The starting design was a 115-residue nanobody (VHH) modelled against a cupin type-2 domain-containing protein from Bacillales. All structures and binding outcomes described here were computed predictions, not experimental measurements.

Target sequence: MKKQKLTDFVEYNKERFTKHVIFNEGDSTVFVLNFEPGQSLPAHKHPGANVYLLVLQGQGVFSINQEQIDVVKDDVVFCPGDEEMAFTNNGKTNASLYVMLAKDGKNA

Starting design: QVQLQESGGGLVQAGGSLRLSCAVSGIDVEFYNMYWYRQAPGKQRELVAIITLGDLTDYADSAKGRFTISRDNTKNTVYLQMDNLKPEDTAVYYCNARSDGRHYWGQGTQVTVSS

Predicted complex (target, then binder):
């Protein structure tokens, strides 16, 4: 059993978003992404893995396969690894995303 | 001007080890999915290893347990540690980066494993 405190992984940087890995268990990773207002995660895929995420605080907009989805604290999002995903903190407060990548067994 | 430059290839005896490096400029490797591919003579290019944005790694079955992909974000460099090399690992090894629908390739480095 491993325990961590999420607040130890929340850190904001004025130059760009931050990424802090909490767990890396071989078939899955868990990490936090932290965004000051206006910061973005560029569009990308996660081949062979599914994305599960929780908006820990703040707000933003996801772009998933050209569809835009507004999110706020406590929203949960699922994205298959073959779908392209981007995120922008388009609000006035800091935003943090709790993310799990889990292998789906379809890796090419 | 994104550039990926592989190095560290060469001739090695079976059972030996090599560490390949991919020095990257023009993009930050921390924010890209990074891949190693290889192409043996007369064969199609095949995926060997991936390290994702979230640091999840995966390997082709032929590489599992012997190869390790990693990156050093301060040096902007991706590595492939190859242990217990076999003659069938002989190939040109390529580094690849993907994000935002963009793909960047290196020129490749030759690995030759003698029996």
């Amino acid at each position: 059993m491993k325990k961590q405190k999420l607040t130890d992984f929340v850190e904001y940087n004025k130059e760009r978003f931050t990424k802090h890995v909490i767990f890396n268990e071989g078939d899955s990773t868990v990490f936090v992404l932290n965004f000051e207002p206006g910061q973005s995660l560029p569009a990308h895929k996660h081949p062979g893995a599914n994305v599960y995420l929780l908006v820990l605080q703040g707000q933003g907009v996801f772009s998933i396969n050209q569809e835009q989805i507004d999110v706020v604290k406590d929203d949960v999002v699922f994205c298959p690894g073959d779908e392209e995903m981007a995120f922008t903190n388009n609000g006035k407060t800091n935003a943090s995303l709790y993310v799990m990548l889990a292998k789906d067994g379809k890796n090419a | 001007q994104v550039q990926l430059q592989e190095s560290g290839g060469g001739l090695v005896q079976a059972g030996g080890s090599l560490r390949l490096s991919c020095a990257v400029s023009g993009i930050d490797v921390e924010f890209y999915n990074m891949y190693w591919y290889r192409q043996a003579p007369g064969k199609q290019r095949e995926l060997v290893a991936i390290i994702t944005l979230g640091d999840l790694t995966d390997y082709a079955d032929s590489a599992k347990g012997r190869f390790t992909i990693s990156r050093d974000n301060t040096k902007n460099t991706v590595y492939l540690q190859m242990d217990n090399l076999k003659p069938e690992d002989t190939a040109v090894y390529y580094c690849n980066a993907r994000s935002d629908g963009r793909h960047y390739w290196g020129q490749g480095t030759q690995v030759t494993v003698s029996s």

Residues are numbered sequentially along each chain, not by an antibody scheme. In the binder's CDR1, D28, E30 and F31 met target R16, F17 and K19. In CDR2, L53 lay against target L41 and H44, L56 rested on target D27, S28, T29, L101 and K103, and D55 and D58 formed salt bridges with target K19 and K103, respectively. Binder N33 and the CDR3 residues S99 and D100 hydrogen-bonded to the backbone of a target loop running from P42 to P47.

## Round 1: T52N/S99F

The binder bearing T52N/S99F was predicted to far outperform the starting design and became the running best. Binder T52 had only grazed target H46 and L101, whereas N52 packed against L101. Binder F99 traded the serine's hydrogen bond to the target A43 backbone for contact with P42, which binder Y32 now also reached. Binder L53 gained packing on target K19 and F31. Closer packing plausibly explained the gain, though neither mutation was tested alone.

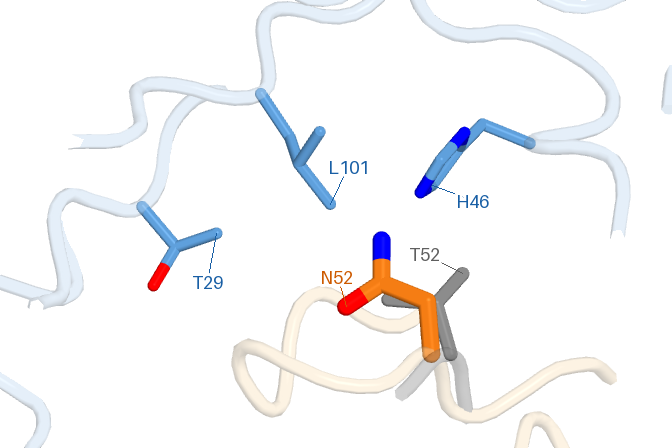
T52N is shown with the old side chain in gray, the new one in orange, and target T29, H46 and L101 in blue. The close-ups each come from a single predicted structure, whose polar contacts are dashed; some don't hold up in repeat predictions, and the text doesn't count them.

## Round 2: N33T/L56Q

In the running best, N33T/L56Q seemed highly unfavorable to predicted binding. The variant could not be placed reliably on the target, so its contacts were unknown. Threonine may have fallen short of the target K45 backbone, and glutamine may have been too polar to replace the leucine's packing.

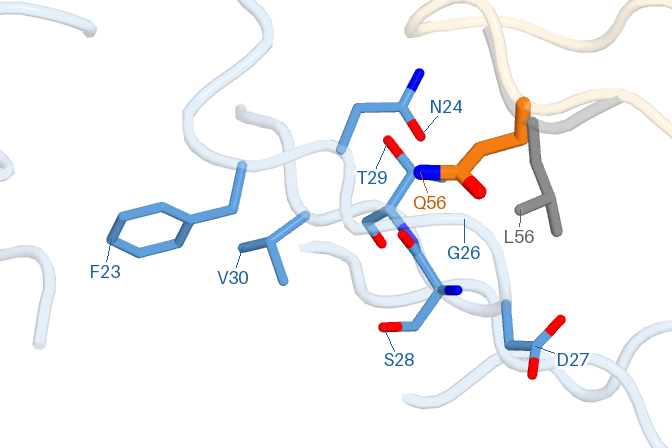
L56Q is overlaid on the earlier design's pose, near target D27, S28 and T29.

## Round 3: E30D/R98E

With E30D/R98E, binding was expected to increase, and both mutations were carried forward. Binder D30 kept its backbone hydrogen bond to target K19 and added a salt bridge to it. Binder R98 had scarcely reached target H44, while E98 packed on it and hydrogen-bonded to the K45 backbone. Binder F31 also gained target T18, and binder G101 formed a backbone bond with target A43 as binder D100 lost its side-chain bond there. Both new carboxylates appeared well placed to meet hydrogen-bond donors, but their contributions could not be separated.

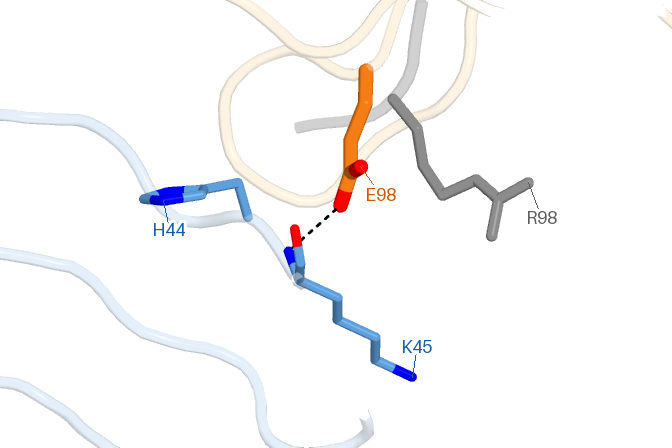
R98E is shown with target H44 and K45.

## Round 4: N52Y/E98R

Due to N52Y/E98R, the modelled interaction was severely undermined. Binder N52 had by now only a marginal contact with target L101, whereas Y52 packed on H46, P47 and A49 and bonded to the P47 backbone. However, binder R98 gave up the bond to target K45, binder I50 left target P47, and binder L53 lost its bond to target K19 and its contact with L33. These losses may have outweighed anything the tyrosine added.

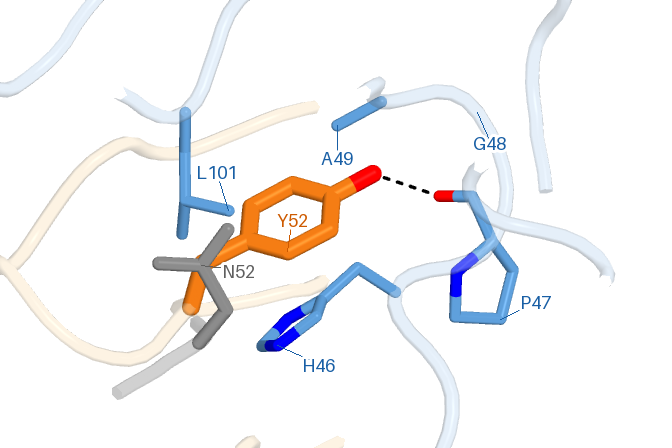
N52Y is shown with target H46, P47, G48, A49 and L101.

## Round 5: D28E/Y59S

The binder bearing D28E/Y59S performed like the running best in the prediction and was not retained. Binder D28 only brushed target R16 in the running best, while the longer E28 packed against it and formed a salt bridge. Binder position 59 made no consistent contact with either side chain. The new bridge brought no evident benefit, perhaps because water competes well for surface charges.

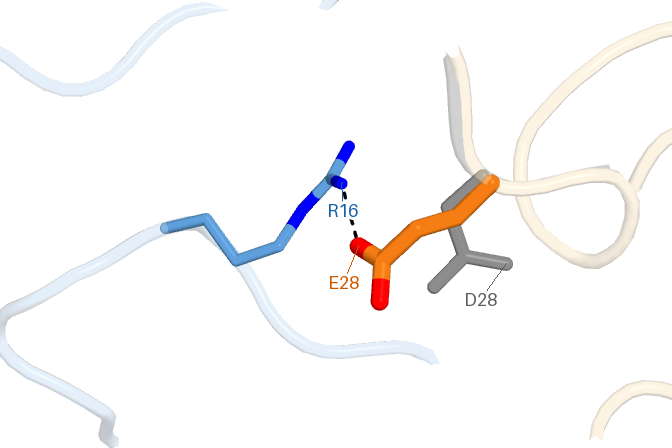
D28E is shown beside target R16.

## Round 6: F31V/L56F

F31V/L56F appeared strongly unfavorable to computed binding. Binder V31 kept target R16 and F17 but lost T18 and K19. Binder F56 exchanged target S28 and T29 for A49, and its neighbors T57 and D58 lost a hydrogen bond and packing, respectively, with target K103. Valine may have been too small for its site, phenylalanine too bulky for the other, or both.

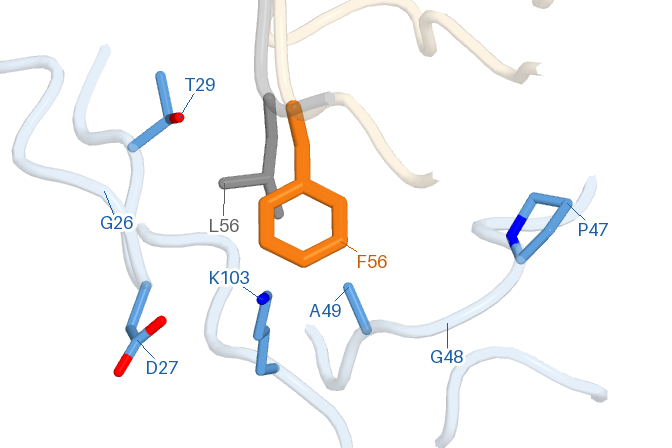
L56F is shown with target D27, T29, A49 and K103.

## Round 7: D55L/L56W

For the D55L/L56W variant, binding was expected to fall sharply. Binder L55 touched target V21 but gave up the salt bridge to K19 and the bond to N24. Binder W56 met only target G48 and K103, abandoning most of the leucine's patch. Binder L53 also lost target L33 and L41, and binder T57 its bond to K103, suggesting that the pair had unseated much of CDR2.

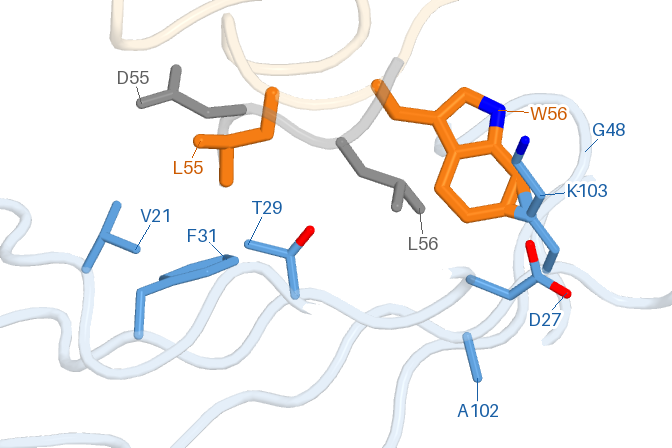
D55L/L56W is shown with target V21, D27, T29, G48 and K103.

## Round 8: Y32N/L53F

Y32N/L53F weakened the predicted interaction. Binder Y32 had rested on target P42, but N32 found no lasting partner. Binder F53 preserved the leucine's contacts with target K19, F31, L33 and L41, although binder I50 lost target P47. Aromatic rings pack well on proline, so removing the tyrosine was one plausible cost, and the extra bulk at position 53 was another.

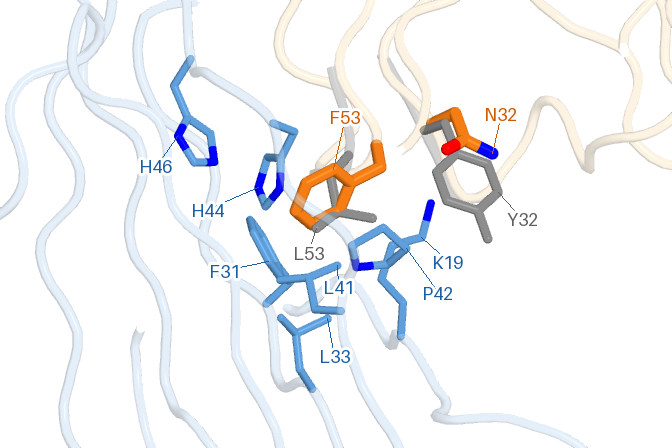
Y32N/L53F is shown with target K19, F31, L33, L41 and P42.

## Round 9: G54T/D55E

The binder bearing G54T/D55E was predicted to fall far short of the running best. No dependable binding pose emerged. Previously, the backbones of binder G54 and D55 had bonded to target T29 and N24, and D55 had paired with target K19. A branched residue in place of glycine may have distorted this turn, or the longer acid may have fitted poorly.

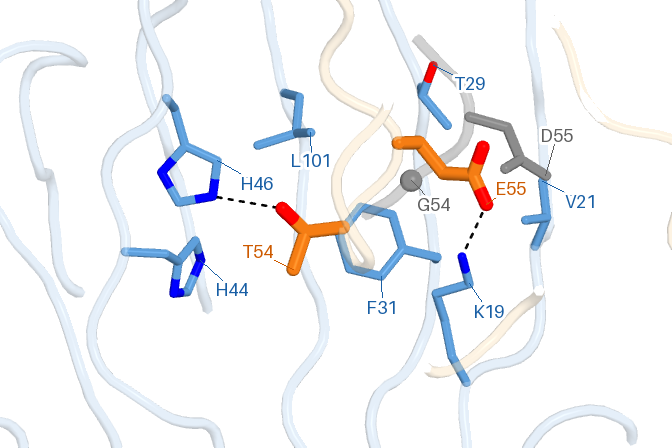
G54T/D55E is shown with target K19, V21, T29 and F31.

## Round 10: D28E/G54H

D28E/G54H seemed very unfavorable to modelled binding, and the binder's position was again uncertain. Because D28E had been tolerated alongside Y59S, G54H was the likelier cause. Together with round 9, this suggested that binder position 54 had little room for a side chain where its backbone approached target T29.

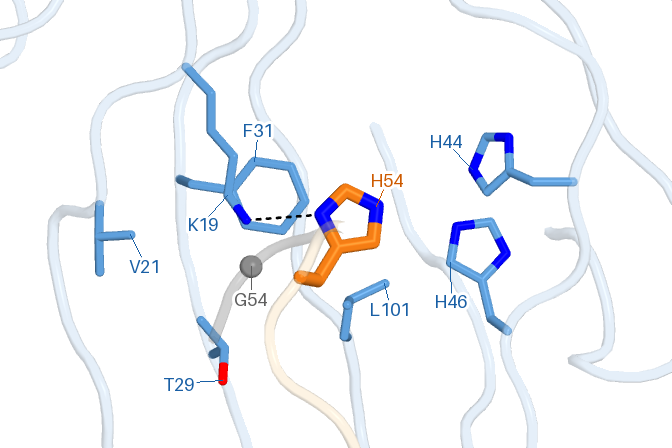
G54H is shown with target V21, T29, F31 and L101.

## Round 11: F31Y/N33R

Once F31Y/N33R was introduced, binding was expected to decrease greatly. Binder Y31 added a hydrogen bond to the target F17 backbone but lost T18. Binder R33 still bonded to the target K45 backbone and also packed on K45 and P47. Meanwhile, binder Y35 and I50 both lost P47, and binder L53 lost its bond to target K19. The larger residues may have made their contacts at their neighbors' expense.

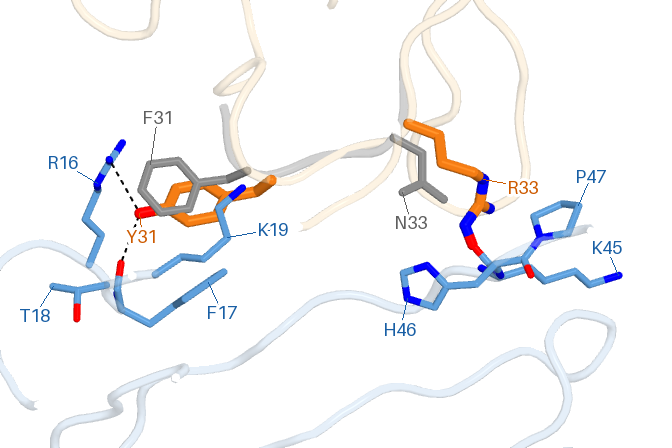
F31Y/N33R is shown with target F17, T18, K19, K45 and P47.

## Round 12: F31Q/L56E

Due to F31Q/L56E, the computed interaction was badly undermined, and no credible pose was obtained. Binder F31 had covered target R16 through K19, and binder L56 the patch around target T29 and L101. Making both broadly packed residues polar probably removed too much hydrophobic contact, and E56 may also have been repelled by target D27.

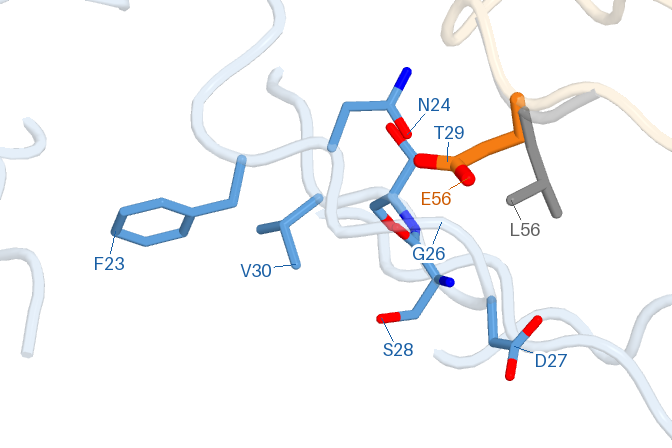
L56E is overlaid on the earlier design's pose, near target N24, D27, S28 and T29.

## Round 13: L53F/D100G

The binder bearing L53F/D100G underperformed the running best in the prediction. Binder F53 reached target F17 in place of target F31. Binder D100 had packed on target P42 and shared a backbone bond with A43, whereas G100 merely skimmed A43 and H44. Binder F31 and Y32 also lost packing. A more flexible CDR3 could have contributed, as could L53F, which this variant shared with that of round 8.

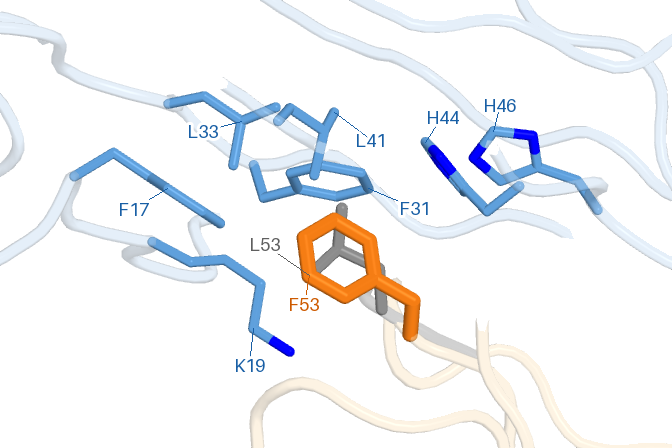
L53F is shown with target F17, K19, F31, L33 and L41.

## Round 14: Y32F

Y32F seemed inconsequential for predicted binding, and the tyrosine was kept. Both rings packed on target P42, implying that the hydroxyl of binder Y32 added little in this design.

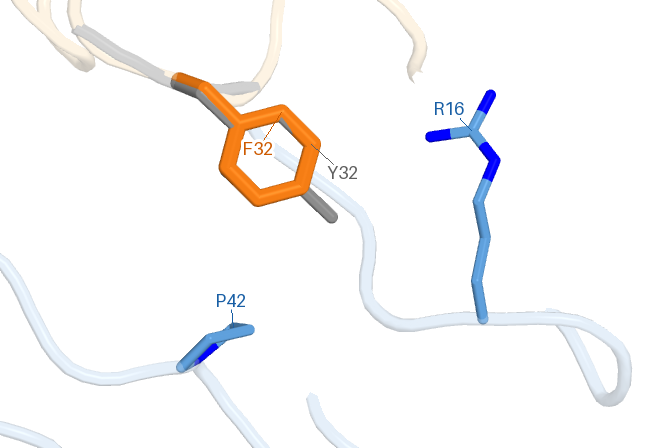
Y32F is shown with target R16 and P42.

## Round 15: D30I/G101L

With D30I/G101L, binding was expected to drop steeply. Both binder positions kept their backbone hydrogen bonds, and the new leucine packed on target A43, H44 and E84, but binder I30 could not form the salt bridge with target K19. Losing that charge pair was a plausible cause, although a nonpolar side chain beside target E84 may also have been costly.

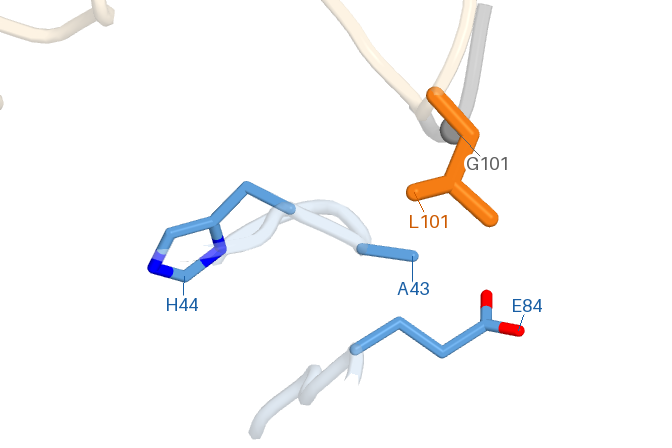
Binder G101L is shown with target A43, H44 and E84.

## Round 16: N33H

N33H alone greatly weakened the modelled interaction. Binder H33 retained a hydrogen bond to the target K45 backbone and added packing on H44, yet binder I50 and D100 lost their packing on target P47 and P42, respectively. The ring was probably too large to make the asparagine's bond without disturbing the fit along this loop.

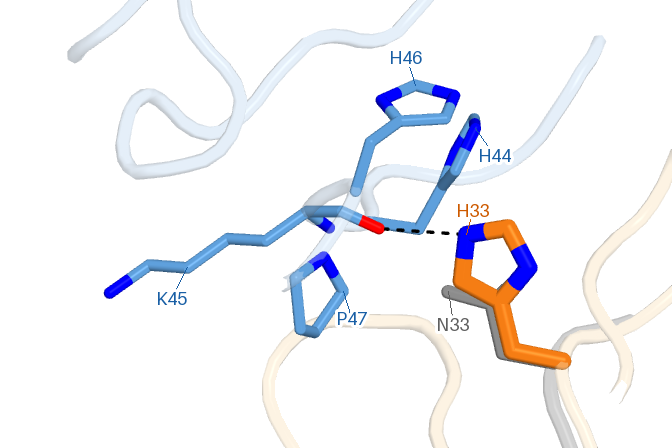
N33H is shown with target H44, K45, H46 and P47.

## Round 17: Y32W/E98Y

The binder bearing Y32W/E98Y was predicted to perform far below the running best. Binder W32 remained on target P42. Binder Y98 lay against target K45 but lacked the glutamate's bond to that backbone and its contact with H44, and binder G101 lost its bond to target A43. Weaker hydrogen bonding by CDR3 offered an explanation, without excluding a cost from the tryptophan.

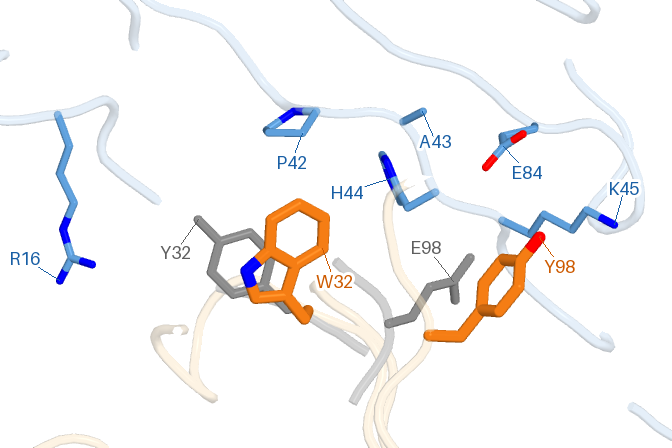
Y32W/E98Y is shown with target P42, A43, H44 and K45.

## Round 18: N52H

Placed in the running best, N52H appeared favorable to predicted binding and was adopted. Where binder N52 had hardly met target L101, H52 packed on H46, P47 and L101 and hydrogen-bonded to H46 and the P47 backbone. Binder D55 gained target V21, while binder Y35 lost target P47 and binder L53 lost its bond to target K19. The compact, polar ring seemed to fill available space while satisfying nearby hydrogen-bonding groups.

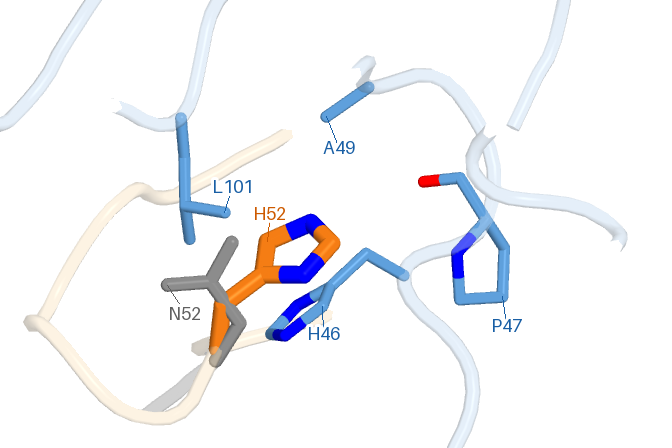
N52H is shown with target H46, P47, A49 and L101.

## The final design and the target's preferences

The best design overall carried E30D/T52H/R98E/S99F. It was predicted to bind far better than the starting design, with a confidently modelled interface.

Final design: QVQLQESGGGLVQAGGSLRLSCAVSGIDVDFYNMYWYRQAPGKQRELVAIIHLGDLTDYADSAKGRFTISRDNTKNTVYLQMDNLKPEDTAVYYCNAEFDGRHYWGQGTQVTVSS

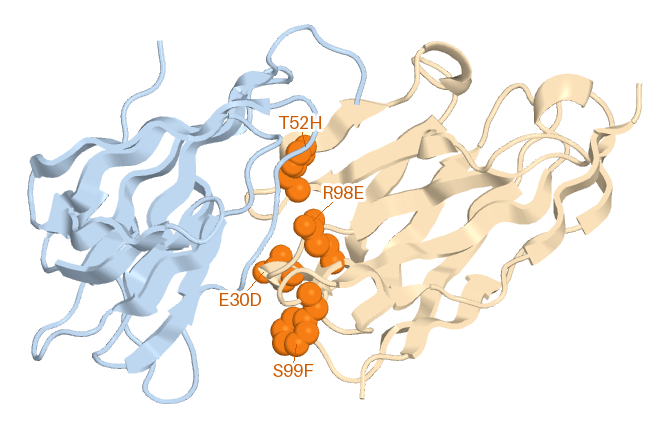
The final complex is shown with the target in pale blue, the binder in pale orange, and the E30D/T52H/R98E/S99F side chains as orange spheres.

The predictions favored a binder that met the target's basic residues with acids: D30 and D55 at target K19, D58 at K103, and either aspartate or glutamate at position 28 near R16. They also favored hydrophobic side chains of matched size, with binder F31 across target R16 to K19, L53 against target K19 and L41, and L56 between target T29, L101 and K103. Along the target's P42 to P47 loop, the preferred binder had tyrosine or phenylalanine at 32, the hydrogen-bonding side chains N33, H52 and E98, and backbone pairing through D100 and G101. Binder F99 was retained but was not among the final contacts.

The predictions disfavored variants that replaced binder G54, made L56 polar or aromatic, enlarged N33 or L53, substituted F31, or removed the acids at 30, 55, 98 or 100. Only positions 32, 33 and 52 were changed singly, so the other preferences were inferred from paired mutations or contacts. Overall, added bulk was best avoided wherever its new contacts came at the expense of the surrounding fit.